Student: How does an antibody grip a patch where exposed greasy side chains sit among polar and charged groups, mostly on loops? My target is an AMIN domain-containing protein from Myxococcus, and I have an Fv, numbered sequentially along each chain.

Target: MEPSRQGGASSDVTVSSRRKTLTLVGFQPQASASRVFVRTNEPVSYSVSEQGRVVVLELENTRVDSSNNTLPLDTSFFASPVLRVDPSASGRDVRITIQLRQATPFQARQEGNVISLDFQRTGR

Starting design: VH: EVQLVESGGGLVQPGGSLRLSCAASGFTLSTYYMHWVRQAPGKGLEWVAYIIALKGSTDYADSVKGRFTISADTSKNTAYLQMNSLRAEDTAVYYCARGAQPKLEGYKYLMPYWGQGTLVTVSS VL: DIQMTQSPSSLSASVGDRVTITCRASQDISNKLAWYQQKPGKAPKLLIYSASYSLSGVPSRFSGSGSGTDFTLTISSLQPEDFATYYCQQSLYWPVTFGQGTKVEIK

This is the structural model for those sequences.
């Protein structure tokens, strides 16, 4: 079963047909989870897939804003399953590749312009 | 693989000058906080300086301010410590260390990767 | 500057012993405390950050605790490779400062 997108209220997030821009890639190490999050200039349609130790977040109809805020993140020294977060262009989409130490359960959610993936196994 | 190799240490007279180099491989040096930390023989660790070339920012310990200059050459992926007006108390092993990326500002003094050090001896 | 005071300055212990090292900050540093291990002739190695989070690859016998001004590094069952000098480091205030070190020796 594919992971589902998360909307805020009873209606799903409204996504325009305009080309969107990825403006931020971030990481927050937390006590019970490690959060990978991305921000766009408008809400985007997305999908998540998992293959072994790699989780891929695809952002539809989106381009990467070339800035310090979208540089790849090396998270490998944190007490976290997440090793690296790497955004790249993929045709008309953006692909966010998340490398893990080991396959780790996660939850994806979207709140407006922010999509977050919370990885629950941190090694302790 | 992250590697840091210091060079340029040696014997120098008081009042002399010396330039240390820290050659980095396995990462883009300019996008990380880079530190110099020194250790006098038989003593503890003393932070000396940092540079984050991406932001154009440097800072120094009071004990070396005005005498030492930290810099980076992004085309050579190398950081430098120019040491002028050297004193006997500057005698130490000098380590370079990789800190955090700028978006992880709260961890800029955390140093998960170190070189093996280069010895500077200041004596007549 | 924030002074970091470690206790003890040195200790002797046998393989298998439980070892406790303390670090006191001269003012509140929240949980912004790191622990480093240094063996003779080698660079320091980061073990623990934010008081209690171990880096990947650090053996589980190492644990950290504390917040505010009082912090502890514990080695639950000392191994031959753990004989080293340990340093705490505060990372909240400029300039960053280290404790004076605690040497752990073979009894």
């Amino acid at each position: 079963m594919e992971p589902s997108r998360q909307g805020g209220a009873s209606s799903d997030v409204t996504v325009s047909s305009r080309r969107k821009t990825l403006t931020l890639v971030g990481f927050q190490p937390q006590a019970s989870a490690s959060r990978v999050f991305v921000r766009t200039n408008e809400p985007v349609s997305y999908s998540v897939s998992e293959q072994g130790r790699v989780v891929v977040l695809e952002l539809e109809n989106t381009r990467v804003d070339s800035s310090n805020n979208t540089l790849p993140l090396d998270t490998s020294f944190f007490a976290s399953p997440v090793l690296r977060v790497d955004p790249s262009a993929s045709g008309r989409d953006v692909r966010i590749t998340i490398q893990l130490r080991q396959a780790t359960p996660f939850q994806a959610r979207q709140e407006g312009n922010v999509i977050s993936l919370d990885f629950q196994r941190t090694g302790r | 693989e992250v590697q840091l190799v210091e060079s340029g240490g040696g014997l120098v007279q008081p009042g002399g000058s010396l330039r240390l180099s820290c050659a980095a491989s396995g990462f883009t040096l300019s996008t990380y906080y880079m530190h110099w930390v020194r250790q006098a023989p038989g003593k503890g660790l003393e932070w000396v300086a940092y540079i984050i070339a991406l932001k154009g920012s440097t800072d120094y310990a009071d004990s070396v301010k005005g005498r030492f200059t930290i810099s980076a050459d992004t085309s050579k992926n190398t950081a430098y410590l120019q040491m002028n007006s050297l004193r006997a108390e500057d005698t130490a092993v000098y380590y370079c260390a990789r800190g955090a990326q700028p978006k992880l500002e709260g961890y800029k003094y955390l140093m998960p990767y170190w070189g093996q050090g280069t010895l500077v001896t200041v004596s007549s | 500057d924030i002074q970091m005071t470690q206790s003890p300055s040195s200790l002797s212990a046998s393989v298998g012993d439980r070892v406790t090292i303390t670090c006191r900050a001269s003012q509140d540093i929240s949980n912004k405390l790191a622990w480093y291990q240094q063996k003779p002739g080698k660079a320091p190695k980061l073990l623990i950050y934010s008081a209690s989070y171990s880096l990947s690859g650090v053996p589980s016998r190492f644990s950290g605790s504390g917040s505010g001004t009082d912090f502890t590094l514990t080695i639950s069952s000392l191994q031959p490779e753990d004989f080293a000098t340990y340093y705490c480091q505060q990372s909240l205030y400029w300039p960053v400062t280290f404790g004076q070190g605690t040497k752990v020796e073979i009894k």

Tutor: It has to cover the greasy parts without stranding polar groups away from water. Every structure and outcome here is computed, not measured. We compare each variant with the reference, the best design so far.

Student: Heavy-chain Pro102 has no steady contact, while Lys103 hydrogen-bonds to the backbone of target Val25 and Asn69. True or false: heavy-chain Pro102→Glu + Lys103→Gly changes binding very little.

Tutor: False; predicted binding deteriorates, and no reliable pose emerges. Losing proline while adding glycine may loosen the loop in this setting.

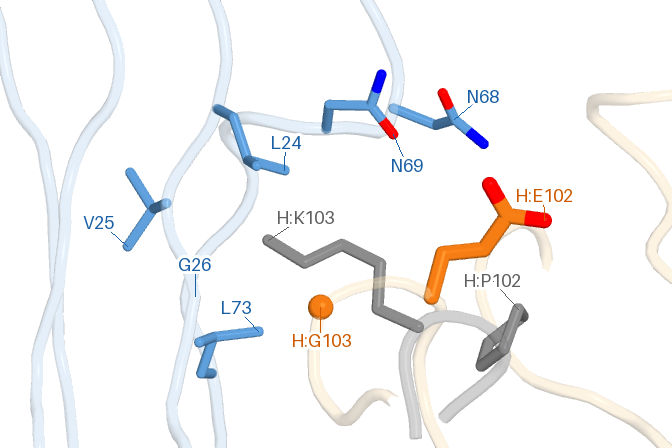
Heavy-chain Pro102→Glu + Lys103→Gly near target Val25, Asn68 and Asn69, with old side chains gray, new ones orange and target residues blue. These views use one predicted model apiece and draw its polar contacts as dashes; the text follows the consensus of the predictions, so the two can differ.

Student: I'm planning light-chain Ser54→Leu + Leu55→Ala. The serine grazes target Ala79, and the leucine rests against target Phe77. What happens?

Tutor: Predicted binding stays put. The alanine hardly reaches Phe77, but light-chain Ser56 now meets that residue through packing and a backbone hydrogen bond, perhaps compensating.

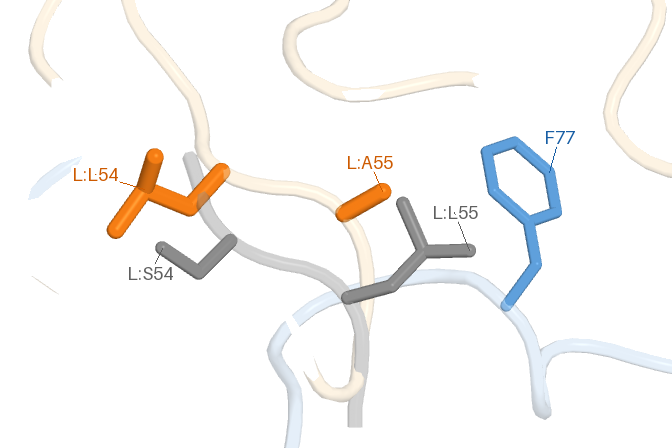
Light-chain Ser54→Leu + Leu55→Ala beside target Phe77.

Student: Heavy-chain Gln101 hydrogen-bonds to the backbone of target Pro72 and Asp74. Where does heavy-chain Gln101→Met + light-chain Leu55→Ala, at the Phe77 contact again, stand?

Tutor: Behind the reference, as modelled. Methionine lies against target Leu71 and Leu73 but cannot replace the amide's hydrogen bonds. Since the alanine was tolerated before, those bonds are the likelier loss.

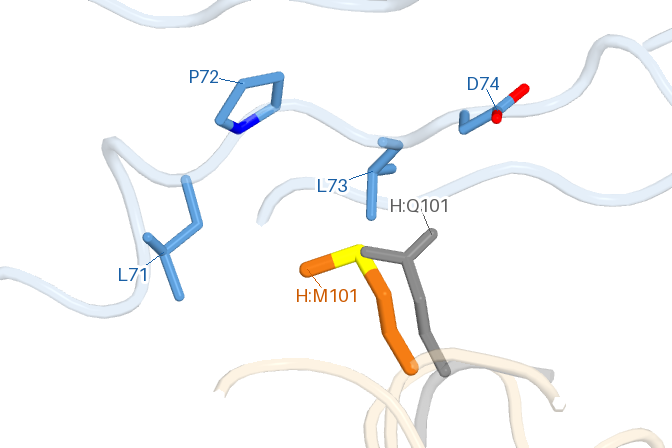
Heavy-chain Gln101→Met with target Leu71, Pro72, Leu73 and Asp74.

Student: Heavy-chain Leu104 touches target Phe78, and light-chain Leu55 touches Phe77. Does heavy-chain Leu104→Met + light-chain Leu55→Glu bind less well?

Tutor: Yes, far less well in the prediction, with no dependable pose. A charge against an aromatic face is probably costly, though the methionine may share the blame.

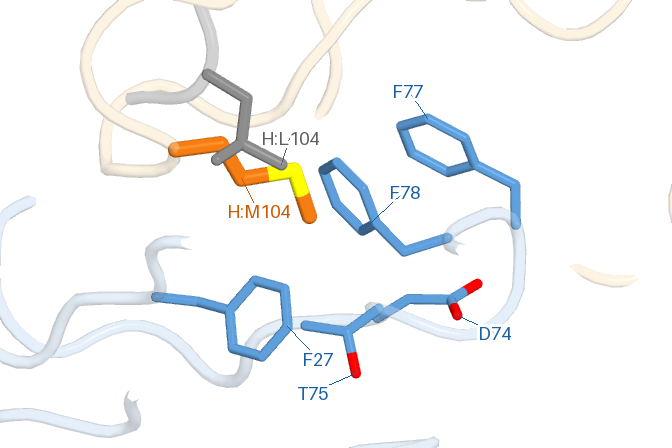
Heavy-chain Leu104→Met near target Phe27, Phe77 and Phe78.

Student: Heavy-chain Leu110 also contacts target Phe77; light-chain Lys32 has no steady partner. Does heavy-chain Leu110→Ala + light-chain Lys32→Tyr improve or spoil binding?

Tutor: It is predicted to spoil it badly, leaving the pose uncertain. Shortening the leucine may uncover Phe77, but the mutations can't be separated.

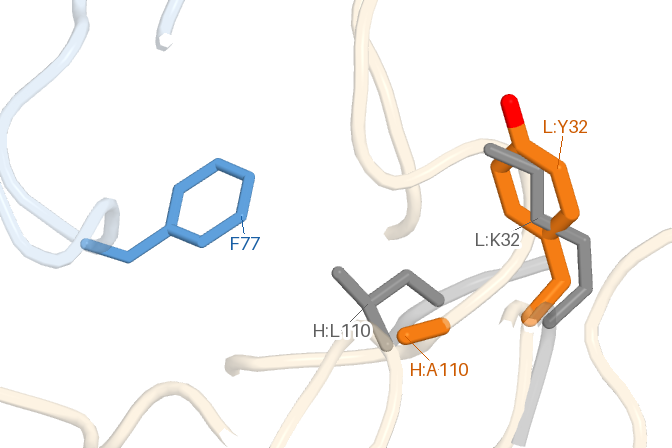
Heavy-chain Leu110→Ala + light-chain Lys32→Tyr, overlaid on the reference pose, with target Phe77.

Student: Predict the outcome of heavy-chain Thr31→Asn + Ala53→Pro + Pro102→Glu. None of the old residues holds a steady contact.

Tutor: Complex formation is predicted to be favoured, so this becomes the reference. The new asparagine meets target Leu71, and the glutamate hydrogen-bonds to target Asn68. The proline makes no lasting contact. Engaging that loop more fully may explain the gain.

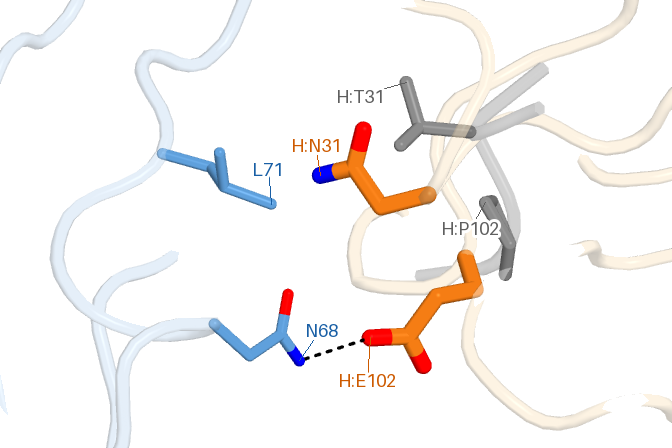
Heavy-chain Thr31→Asn + Pro102→Glu with target Asn68 and Leu71.

Student: Heavy-chain Leu54 leans on target Asn68, heavy-chain Glu105 has no steady partner, and light-chain Ser54 now hydrogen-bonds to target Arg124. True or false: heavy-chain Leu54→Arg + Glu105→Phe + light-chain Ser54→Leu changes little.

Tutor: False; computed binding deteriorates. The arginine keeps the Asn68 contact and the phenylalanine reaches target Phe37, but the Arg124 bond goes. That added packing may not repay the loss.

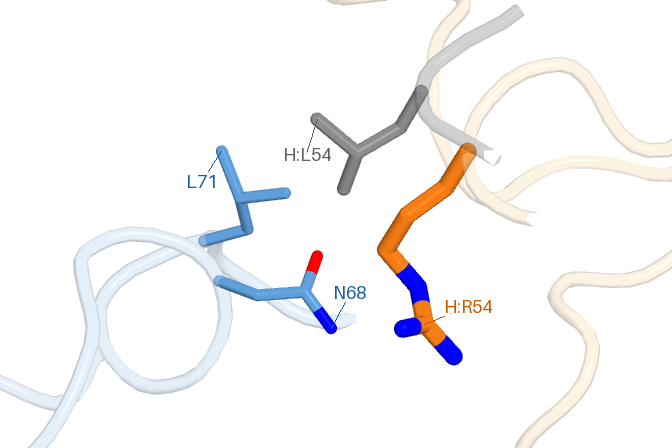
Heavy-chain Leu54→Arg near target Asn68 and Leu71.

Student: Next is heavy-chain Tyr113→Lys + light-chain Leu55→Trp. The tyrosine skims target Asp74, Ser76 and Phe77; the leucine sits against Phe77. What happens?

Tutor: Predicted binding decreases sharply, without a trustworthy pose. Tryptophan may crowd Phe77, or lysine may bring a charge too near it.

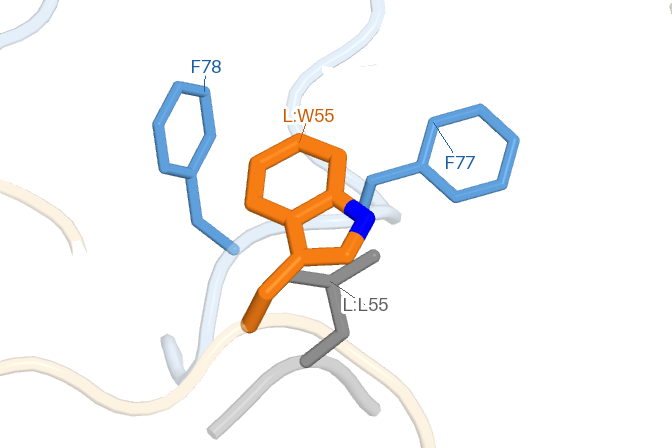
Light-chain Leu55→Trp beside target Phe77 and Phe78.

Student: Heavy-chain Leu54 and Lys103 both touch target Asn68, and the lysine hydrogen-bonds to target Asn69. Where does heavy-chain Leu54→Arg + Lys103→Gly stand?

Tutor: Ahead of the reference in the prediction, and it takes over. The arginine spans target Asn68 and Leu71, the glycine bonds backbone to backbone with target Phe27, and heavy-chain Tyr32 settles against target Asp74. Glycine plausibly lets the loop approach the strand. Both mutations appeared in losing variants, so context seems to matter.

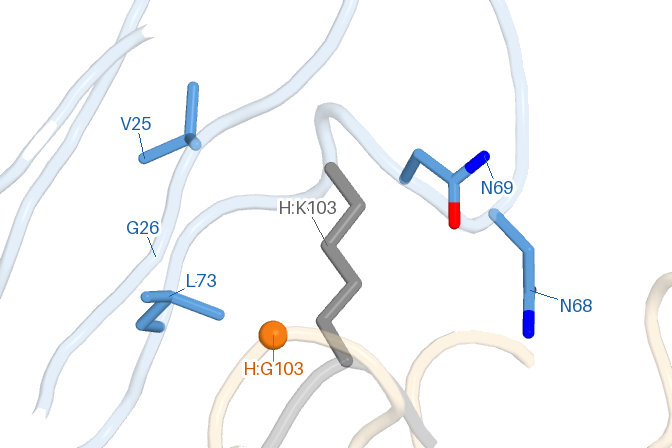
Heavy-chain Lys103→Gly near target Val25, Gly26, Asn68 and Asn69.

Student: Heavy-chain Asn31 contacts target Leu71, and heavy-chain Ile52 brushes target Asn68. Does heavy-chain Asn31→Asp + Ile52→Phe bind less well?

Tutor: Yes, much less well, as modelled. The aspartate stays on Leu71 and the ring presses on Asn68, but heavy-chain Tyr32 leaves target Asp74. Charge beside a leucine, or extra bulk, may shift the fit.

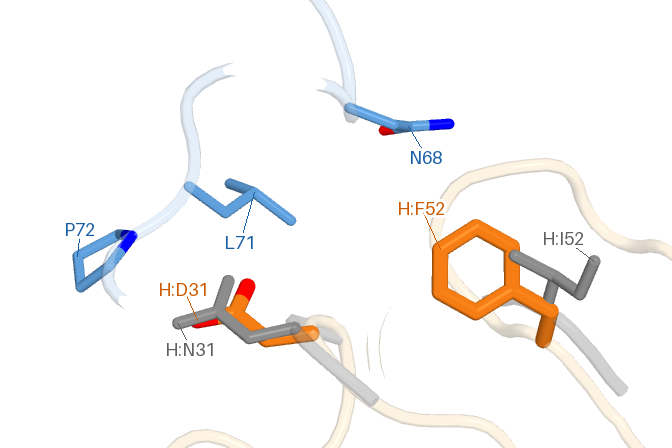
Heavy-chain Asn31→Asp + Ile52→Phe with target Asn68, Leu71 and Pro72.

Student: Heavy-chain Tyr107 covers target Pro29 and Phe78, and heavy-chain Pro112 meets target Phe77. Does heavy-chain Tyr107→Met + Pro112→Gly improve or spoil binding?

Tutor: The prediction says it spoils it severely, and no convincing pose remains. Two rigid rings give way to flexible residues, probably weakening the hydrophobic fit.

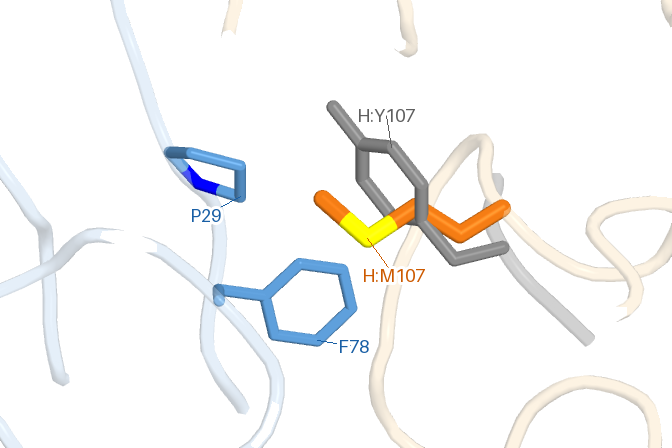
Heavy-chain Tyr107→Met beside target Pro29 and Phe78.

Student: Predict the outcome of heavy-chain Tyr32→Lys + Gly103→Glu. The old residues engage target Asp74 and the Phe27 backbone, respectively.

Tutor: Complex formation is predicted to be strongly disfavoured. The lysine forms no steady salt bridge with Asp74. The glutamate lands on target Leu73, a poor neighbour for a charge, and the Phe27 bond disappears. Either change could be responsible.

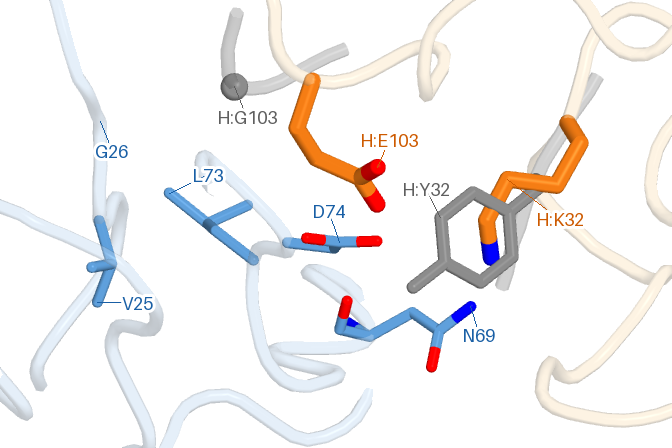
Heavy-chain Tyr32→Lys + Gly103→Glu near target Val25, Leu73 and Asp74.

Student: Heavy-chain Asn31 rests on target Leu71; light-chain Ser54 now only grazes target Ala79 and Arg124. True or false: heavy-chain Asn31→His + light-chain Ser54→Thr changes little.

Tutor: False; modelled binding deteriorates. Histidine keeps Leu71 and threonine still skims Ala79, while heavy-chain Glu102 slips off target Asn68. The contacts offer no clear cause.

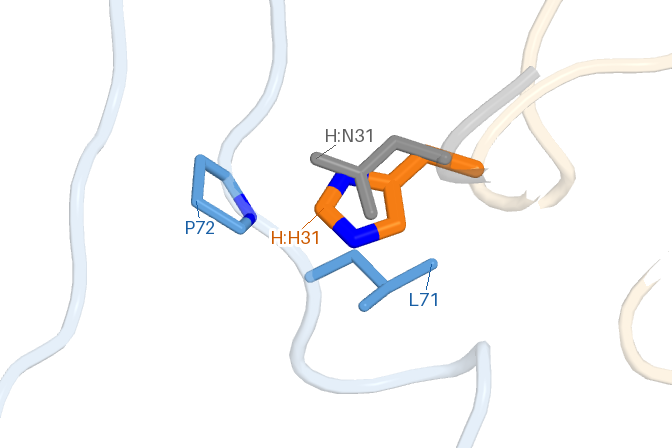
Heavy-chain Asn31→His with target Leu71 and Pro72.

Student: What happens with heavy-chain Tyr32→Ser + light-chain Ser52→Ala? The tyrosine lies against target Asp74, and the serine has no steady contact.

Tutor: Predicted binding decreases. Neither new residue engages the target. Heavy-chain Asn31 and Tyr113 gain hydrogen bonds to target Asn68 and Asp74, respectively, but these apparently don't make up for the lost packing.

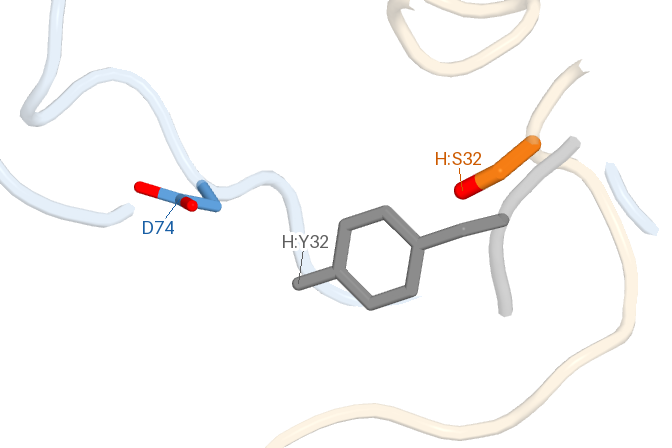
Heavy-chain Tyr32→Ser near target Asp74.

Student: Where does heavy-chain Tyr32→Asp + Glu105→Asp stand? Again the tyrosine touches target Asp74, while the glutamate has no steady partner.

Tutor: Far behind the reference, by prediction. Neither aspartate holds a contact. The one replacing tyrosine removes the ring and may also repel Asp74.

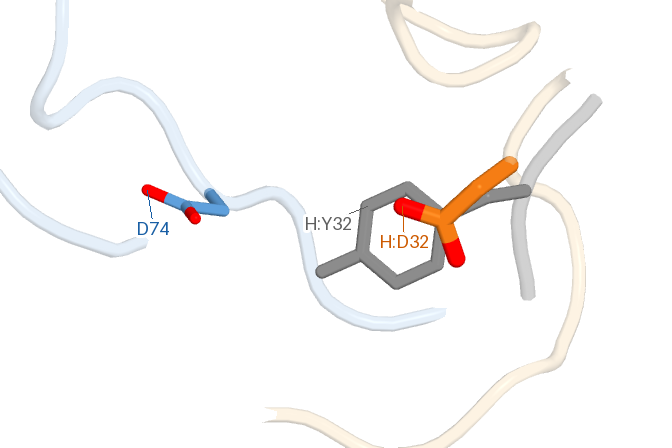
Heavy-chain Tyr32→Asp near target Asp74.

Student: Heavy-chain Tyr32 sits on target Asp74, and light-chain Tyr53 just reaches target Ala31. Does heavy-chain Tyr32→Phe + light-chain Tyr53→Phe bind less well?

Tutor: Yes, far less well in the model, which finds no secure pose. Only hydroxyls are removed, so at least one may matter, though the contacts don't show why.

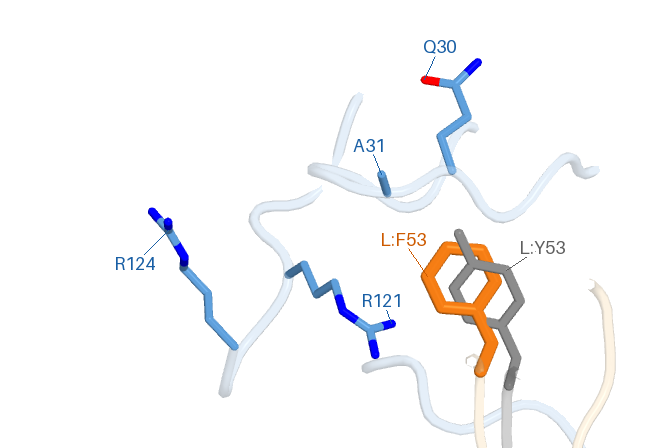
Light-chain Tyr53→Phe near target Gln30, Ala31, Arg121 and Arg124.

Student: Heavy-chain Ile52 brushes target Asn68, and heavy-chain Ala100 has no steady contact. Does heavy-chain Ile52→Val + Ala100→Gly improve or spoil binding?

Tutor: It is predicted to improve it, and becomes the reference. Valine still only grazes Asn68 and glycine has no partner, but the backbone of heavy-chain Pro53 now hydrogen-bonds to Asn68. Less bulk may let the loops seat more closely.

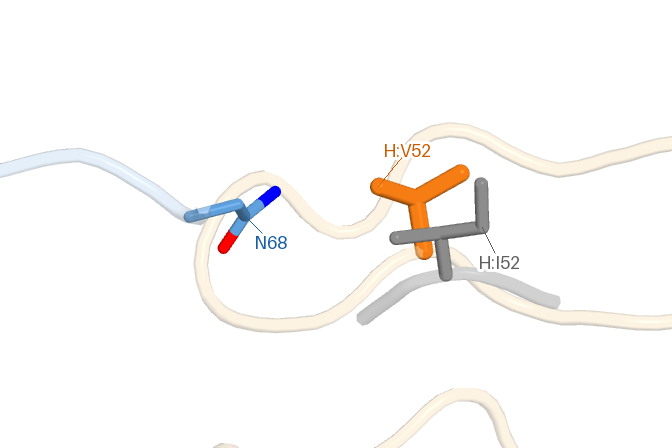
Heavy-chain Ile52→Val beside target Asn68.

Student: Which design comes out best overall?

Tutor: That one, predicted to bind far better than the start, with a confidently modelled interface. It carries heavy-chain Thr31→Asn + Ile52→Val + Ala53→Pro + Leu54→Arg + Ala100→Gly + Pro102→Glu + Lys103→Gly.

Final design: VH: EVQLVESGGGLVQPGGSLRLSCAASGFTLSNYYMHWVRQAPGKGLEWVAYIVPRKGSTDYADSVKGRFTISADTSKNTAYLQMNSLRAEDTAVYYCARGGQEGLEGYKYLMPYWGQGTLVTVSS VL: DIQMTQSPSSLSASVGDRVTITCRASQDISNKLAWYQQKPGKAPKLLIYSASYSLSGVPSRFSGSGSGTDFTLTISSLQPEDFATYYCQQSLYWPVTFGQGTKVEIK

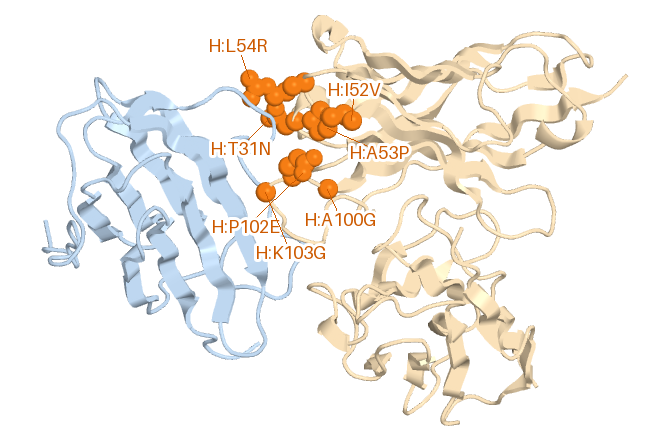
The whole final complex, with the target pale blue, the binder pale orange and side chains that differ from the start as orange spheres.

Student: So what does this target want from a binder?

Tutor: The predictions favor nonpolar cover for its Phe77 and Phe78, supplied by heavy-chain Leu104, Tyr107 and Pro112 and light-chain Tyr49 and Leu55. That last position tolerates alanine, with light-chain Ser56 bonding to the Phe77 backbone.

Around target Asp74, they favor a salt bridge from heavy-chain Arg98, backbone hydrogen bonds from the amide of heavy-chain Gln101, and tyrosine at heavy-chain 32. Target Asn68 and Leu71 suit heavy-chain Asn31, Pro53, Arg54 and Glu102. With those in place, small residues fare well at heavy-chain 52, 100 and 103, where Gly103 meets the target's Phe27 backbone.

They argue against charge or great bulk beside Phe77, acids at heavy-chain 31, 32 or 103, and trading hydrogen bonds for extra grease. Because the mutations came in groups, each single-position preference remains an inference.